The target, a four-helix bundle protein from Verrucomicrobiales: MDPEPTKTFEDLEAWKSGREFRIFVFRNILPILTKAREYDLGDQLKRSSRSVTHNIAEGHGRFHFLDNYRFCSQARGSLNEVLDQIITCHDDSLISNDLYESGRDHFNKTLRILNGYMSWLKRSAQQQAPKKPLN

The starting design, a 68-residue minibinder: MPDLTKFTIEEVQDMYYAILAEIYKLFKELGDSDYTDFDDEDGAAKEARVDELIEQAVYHSDYLKANQ

Here is the predicted structure of the unmutated complex.
């Protein structure tokens, strides 16, 4: 007998994909930056990658669909920051082409899923908006 | 955030619907949430305005629920 899993932000594909991306960054890129003494870039990348999943989880806890959308928009902003910082790593020859391409694949997957979730939130909020009474 | 106790329930409802109308107008103007246009200053300004309006909408909605 398998119990029904607890429904939390952990069930969101956007959160799962964001988590996979954060883990990829922490395991594959941050050690390289530390070895290269790129402490400022490493701190930026750490904060940005954590902010993606944090904002998705925060939005999921919100009662209003529009409030959830607002936090997901912030997560998308953080996701763009992660990509910019990975591009910076590649431009400065800190990471290989293979690692760069893997980072872009993670970004593209997460962005696609997050955009889909945000579209669903917009539709859900619009469908539940009360109509103004007619008279 | 205005002091909603200064208004009738009908007035707060009208304010709430006006806020929603503006949010959904901006959603239509923004269209697809395609991130590939990072330099779209109009889009960025509209997203910031949507963020502000959502905060106002939640505030008005919570007030109406508590008083009706």
């Amino acid at each position: 007998m398998d119990p029904e899993p607890t429904k939390t932000f952990e069930d969101l594909e956007a959160w799962k994909s964001g988590r996979e991306f954060r883990i990829f960054v922490f395991r594959n890129i941050l050690p390289i930056l530390t070895k290269a003494r790129e402490y400022d870039l490493g701190d930026q990348l750490k904060r940005s990658s954590r902010s993606v999943t944090h904002n998705i989880a925060e939005g999921h806890g919100r009662f209003h669909f529009l409030d959830n959308y607002r936090f997901c928009s912030q997560a998308r902003g953080s996701l763009n920051e992660v990509l910019d910082q990975i591009i910076t790593c590649h431009d400065d020859s800190l990471i290989s082409n293979d690692l760069y391409e893997s980072g872009r694949d993670h970004f593209n997957k997460t962005l696609r899923i997050l955009n889909g979730y945000m579209s669903w939130l917009k539709r859900s909020a619009q469908q539940q908006a009360p109509k103004k009474p007619l008279n | 955030m205005p002091d909603l106790t200064k208004f009738t329930i009908e007035e707060v409802q009208d304010m709430y619907y006006a806020i929603l109308a503006e949010i959904y107008k901006l959603f239509k103007e923004l269209g697809d949430s395609d991130y590939t246009d990072f330099d779209d200053e109009d889009g960025a300004a509209k997203e910031a305005r949507v963020d502000e309006l959502i905060e106002q909408a939640v505030y008005h909605s919570d007030y109406l629920k508590a008083n009706q």

The target site includes a helical stretch with Leu66, Tyr69, Arg70, Ser73, Arg76 and Asn80, with His64 in the preceding loop. Another helix contributes Ser119, Lys122, Ala125 and Gln126, then gives way to a tail rich in proline and lysine. The structures and every effect on binding described here come from computation, with no experiment behind them.

Each variant is built on the incumbent, the best design so far, and compared with it. Swaps are always in the binder. The starting design has no reliable placement on the target, so its residues have no contacts to describe.

The first variant, Tyr16Val/Val58Gly, shrinks a side chain in each of binder helices 1 and 2. The modelled interaction gets weaker, and the placement stays uncertain. Lost hydrophobic surface or a glycine-loosened helix could be responsible.

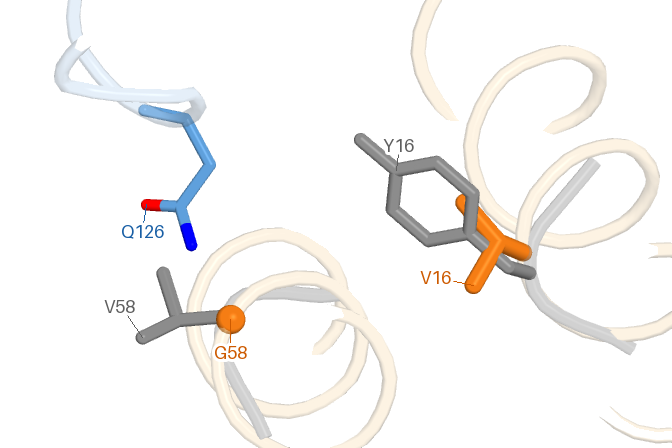
Tyr16Val/Val58Gly and target Gln126, with the old binder laid onto the new pose (old side chains gray, new ones orange, target residues blue). Each close-up shows one of several predicted models, with close polar atoms joined by dashes; the description keeps to bonds found in a majority of the models.

Asp51Glu lengthens an acidic side chain in helix 2 by one carbon. The prediction hardly moves, and the binder remains unplaced.

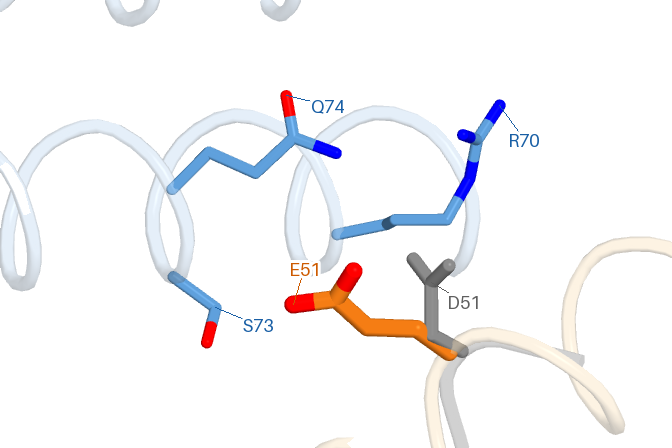
Asp51Glu with target Arg70, Ser73 and Gln74.

Ile54Glu/Val58Ser/Asp62Ser makes two hydrophobic positions on helix 2 polar and removes an acid further along. This weakens the modelled interaction. The nonpolar face of that helix may matter, though there are no trustworthy contacts to confirm it.

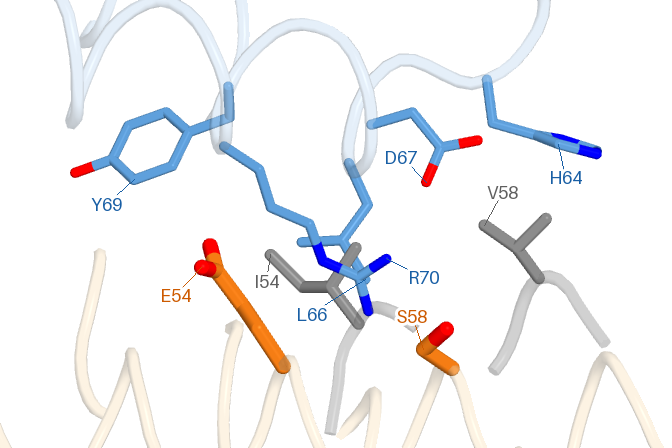
Ile54Glu and Val58Ser with target His64, Leu66, Asp67, Tyr69 and Arg70.

Asp62Asn removes a charge from helix 2 while keeping the shape. The modelled interaction is about the same, with the pose still unsettled.

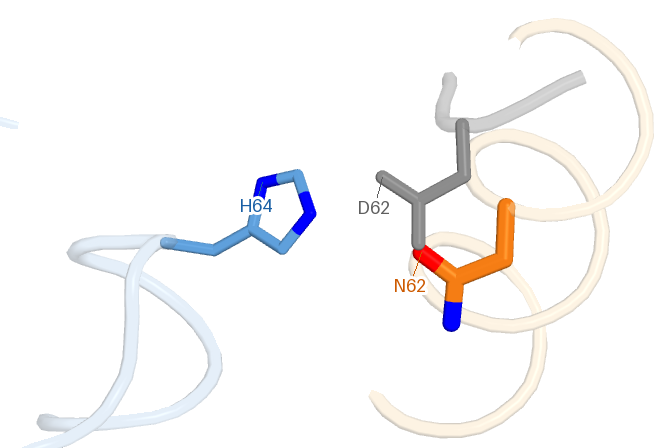
Asp62Asn with target His64.

Ile54Met/Lys65Gly puts a flexible chain in place of a branched one and adds a glycine late in helix 2. The modelled interaction comes out weaker, and without a dependable pose the cause is unclear.

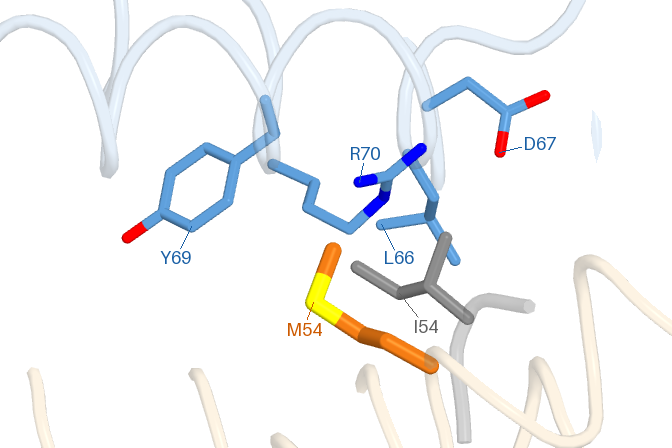
Ile54Met with target Leu66, Asp67, Tyr69 and Arg70.

Ser61Gln gives helix 2 a longer polar side chain. It makes no real difference to the prediction.

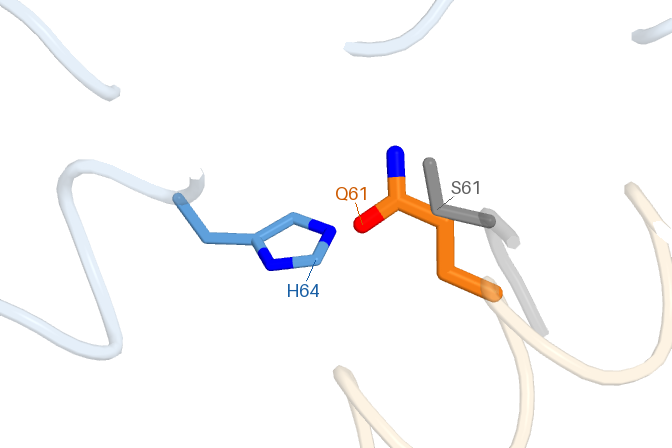
Ser61Gln with target His64.

Ser33Asp/Asp62Glu adds an acid to the binder's connecting loop and lengthens one in helix 2. The modelled interaction holds level, and the binder still finds no definite seat.

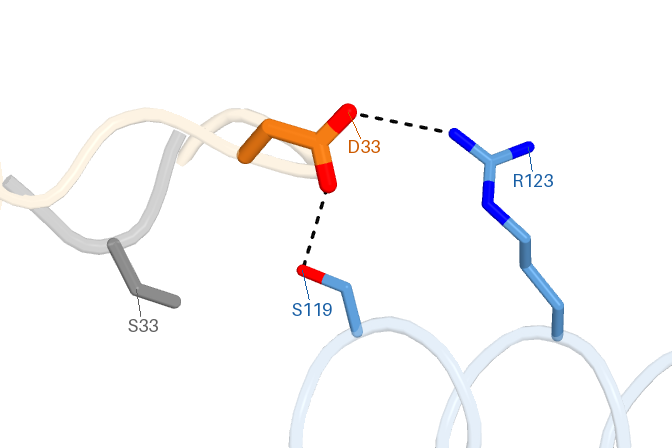
Ser33Asp with target Ser119 and Arg123, the old binder laid onto the new pose.

Tyr16Leu/Tyr17Asp/Tyr35Val removes two aromatic rings from helix 1 and one from the loop. Little changes in the modelled interaction, so the starting design stays the incumbent. A neutral result in a binder that cannot be placed says little about these positions.

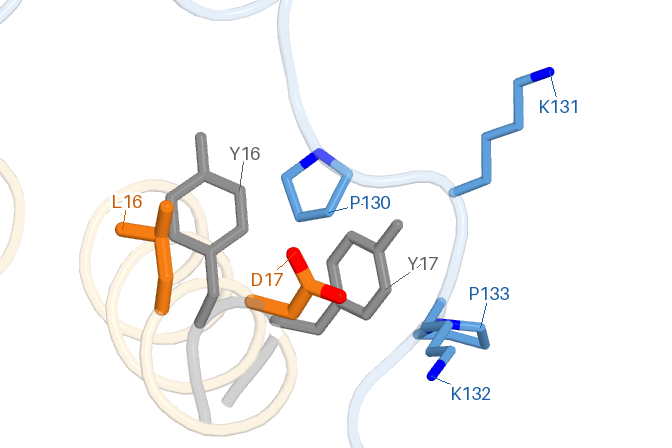
Tyr16Leu and Tyr17Asp with target Pro130, Lys131, Lys132 and Pro133.

Phe27Trp enlarges an aromatic side chain in helix 1. The modelled interaction gets stronger, and this becomes the incumbent. The binder now has a credible pose, with Trp27 nestled against target Leu66, Tyr69, Lys122, Ala125 and Gln126. The broader indole ring probably anchors it by spanning both target helices, covering nonpolar side chains and the hydrocarbon parts of polar ones.

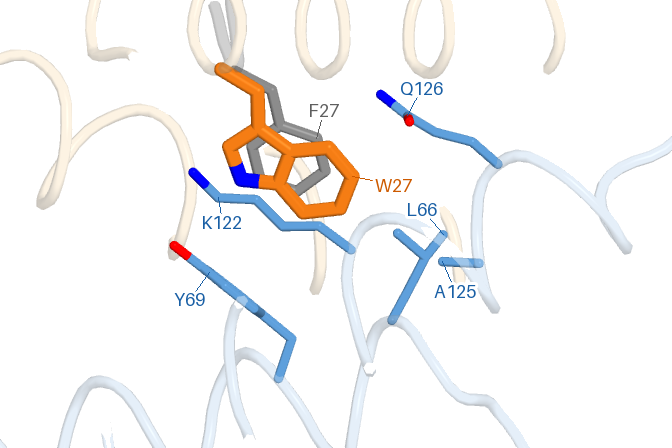
Phe27Trp with target Leu66, Tyr69, Lys122, Ala125 and Gln126.

Tyr24Gly/Tyr35Thr/Glu47Phe alters three contact residues. Tyr24 in helix 1 rests on target Gln126, Tyr35 in the loop lies against target Arg76, and Glu47 in helix 2 forms a salt bridge with that arginine. The modelled interaction gets much weaker, and the pose is no longer reliable. Taking two partners from target Arg76 is a plausible cause, but so is putting glycine in a helix.

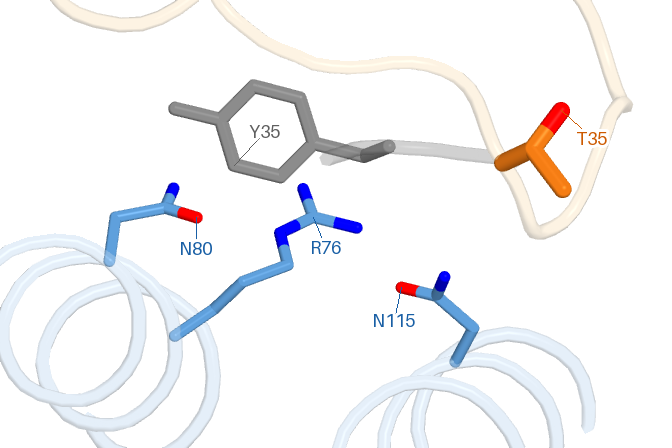
Tyr35Thr with target Arg76, Asn80 and Asn115.

Gly31Gln/Ile54Gln changes a loop glycine that grazes target Lys122 and an isoleucine that sits against target Leu66 and Arg70. The modelled interaction weakens sharply and the placement becomes uncertain. Glutamine may be too polar beside the target's leucine, or the loop may need glycine's flexibility.

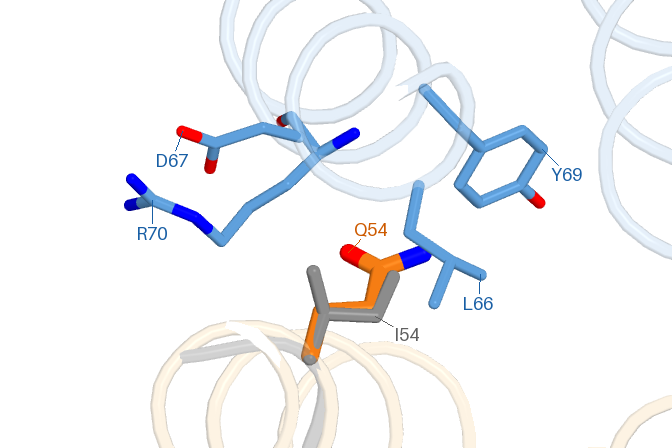
Ile54Gln with target Leu66, Asp67, Tyr69 and Arg70, the variant laid onto the earlier design's pose.

In Tyr17Phe/Ser33Gly/Asp37Asn, the tyrosine lies along Pro130, Lys132 and Pro133 of the target's tail, while the two loop residues have no lasting contact. The result is a stronger modelled interaction, and all three swaps carry forward. Phe17 keeps the tail contacts and adds target Lys131, Gly33 brushes target Ser119, and Asn37 stays clear. Aromatic rings stack well on prolines, so the hydroxyl may be unnecessary, although the gain could equally come from the loop.

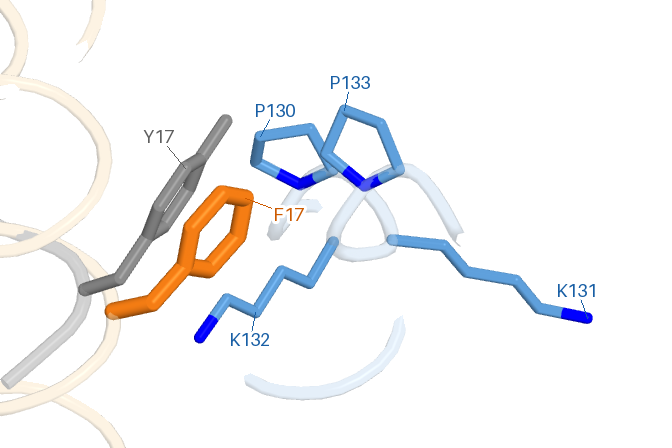
Tyr17Phe with target Pro130, Lys131, Lys132 and Pro133.

Next comes Leu20Ala/Phe38Val/Glu47His. Leu20 in helix 1 lightly touches target Leu66 and Ala129, and Phe38 in the loop leans on target Arg76. Glu47 pairs with that arginine and hydrogen-bonds to target Tyr69. The modelled interaction is far weaker, with no dependable pose. Both variants that replace Glu47 also remove a ring beside target Arg76, so the arginine's partners look important as a group, though neither variant isolates the salt bridge.

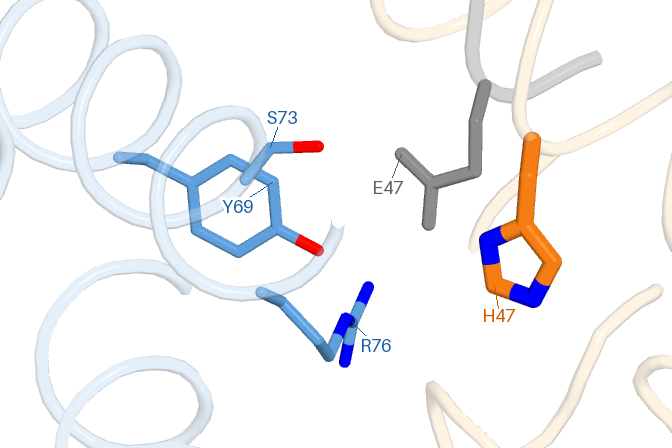
Glu47His with target Tyr69, Ser73 and Arg76.

Ile54Leu only moves a branch in the side chain that meets target Leu66 and Arg70. The modelled interaction becomes much weaker, and the binder loses its defined placement. Hydrophobicity and size are nearly unchanged, so isoleucine's particular shape probably matters. That fits the losses with glutamate, methionine and glutamine here, though those came with other swaps.

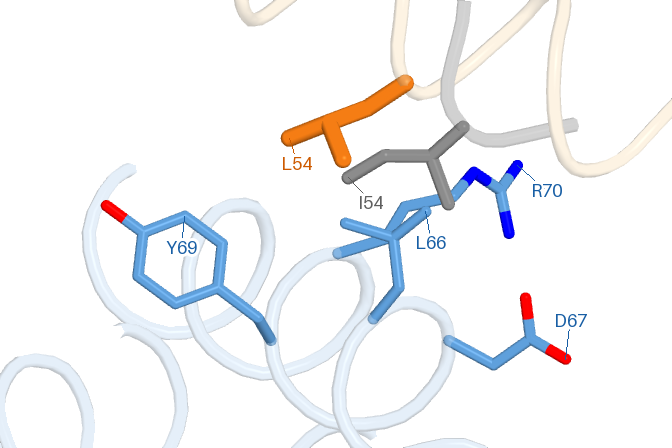
Ile54Leu with target Leu66, Asp67, Tyr69 and Arg70.

Glu55Thr replaces a helix 2 residue that both lies against target Arg70 and forms a salt bridge with it. The modelled interaction is essentially unchanged, and the incumbent keeps Glu55. Threonine only skims the arginine, which suggests the charge pair adds little, as is common for salt bridges exposed to water.

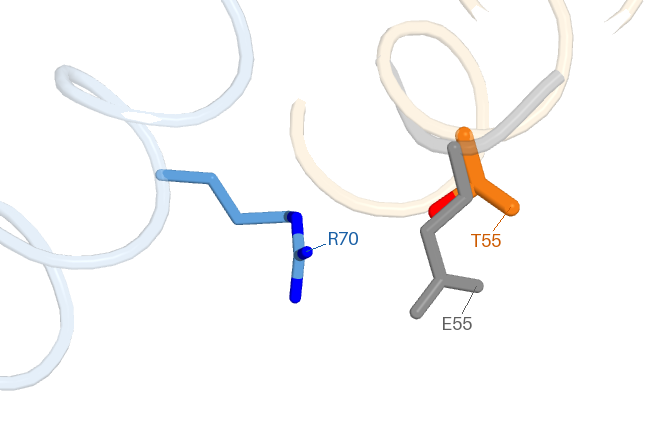
Glu55Thr with target Arg70.

Met15Arg/Glu41Pro/Asp51Leu changes two residues with no persistent target contact, in helix 1 and the loop, plus an aspartate resting against target Arg70. The modelled interaction gets much stronger, making this the new incumbent. Leu51 fits against target Tyr69, Arg70 and Ser73, and binder Glu47 gains packing with that tyrosine and a hydrogen bond to that serine.

A nonpolar side chain likely suits the tyrosine ring and the arginine's hydrocarbon stem better than an acid does. Arg15 and Pro41 remain off the interface but could affect the fold, so Leu51 is only the leading suspect.

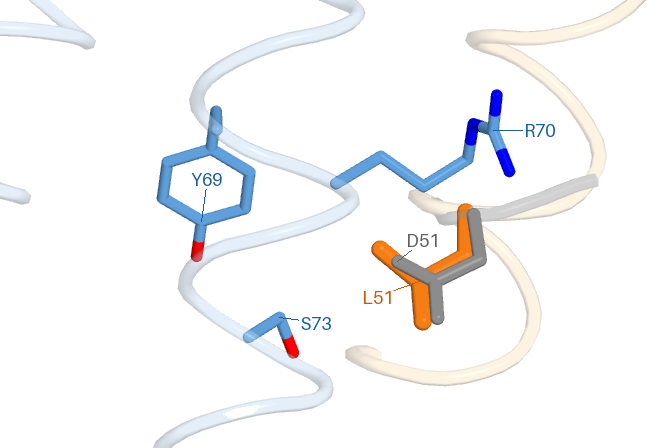
Asp51Leu with target Tyr69, Arg70 and Ser73.

Asp34Gly/Glu55Leu removes a loop acid with no regular contact and the glutamate paired with target Arg70. The modelled interaction strengthens, and both swaps are kept. Leu55 lies along the arginine, Gly34 just reaches target Arg76, and the backbone of binder Gly33 now hydrogen-bonds to target Arg76. As with threonine at 55, the salt bridge seems dispensable. The gain may come from leucine's packing, a more pliable loop, or both.

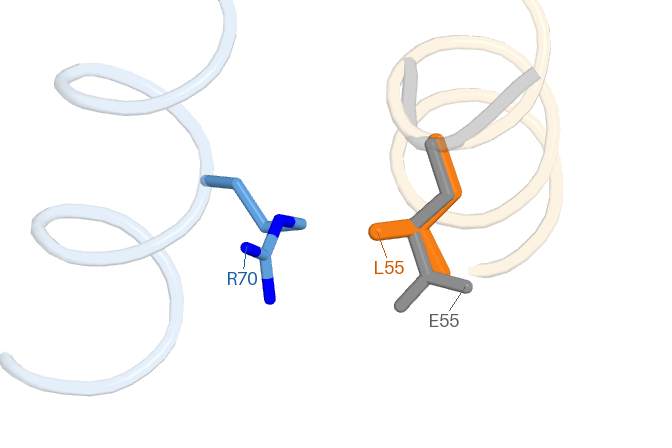
Glu55Leu with target Arg70.

That incumbent is the best design overall, with a confidently modelled interface and a predicted interaction far stronger than the starting design's: MPDLTKFTIEEVQDRYFAILAEIYKLWKELGDGGYTNFDDPDGAAKEARVLELILQAVYHSDYLKANQ

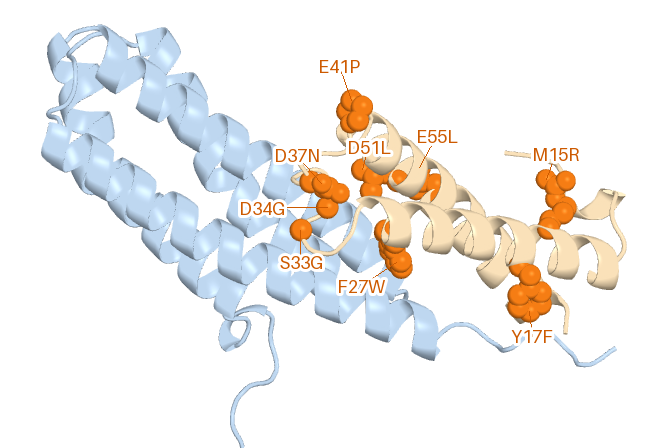
The final complex, with the target in pale blue, the binder in pale orange and side chains that differ from the start as orange spheres.

For this target, the predictions favor tryptophan at binder position 27, bridging the two target helices, and isoleucine at 54, against target Leu66, Tyr69 and Arg70. These have the clearest support, from single swaps. Leucines at 51 and 55 appear to suit target Arg70, which seems to reward nonpolar packing more than an opposite charge. Binder Val58 and Asp62 extend that face to target His64, by packing and a hydrogen bond respectively.

Around target Arg76, the predictions favor keeping the acid at binder 47, which also hydrogen-bonds to target Tyr69 and Ser73, and the aromatics at 35 and 38. The preferred loop is rich in glycine, with the backbone at 31 and 33 bonding to target Lys122 and Arg76, while binder Asp32 and Tyr35 hydrogen-bond to target Ser119 and Asn80. On helix 1, rings at 16 and 17 cover the target's tail, and Tyr24 meets target Gln126.

The changes to avoid, going by the predictions, are replacing Ile54, even with leucine, and stripping the acid and rings from around target Arg76. Glycine within the helices is also suspect, though it was only tried alongside other swaps.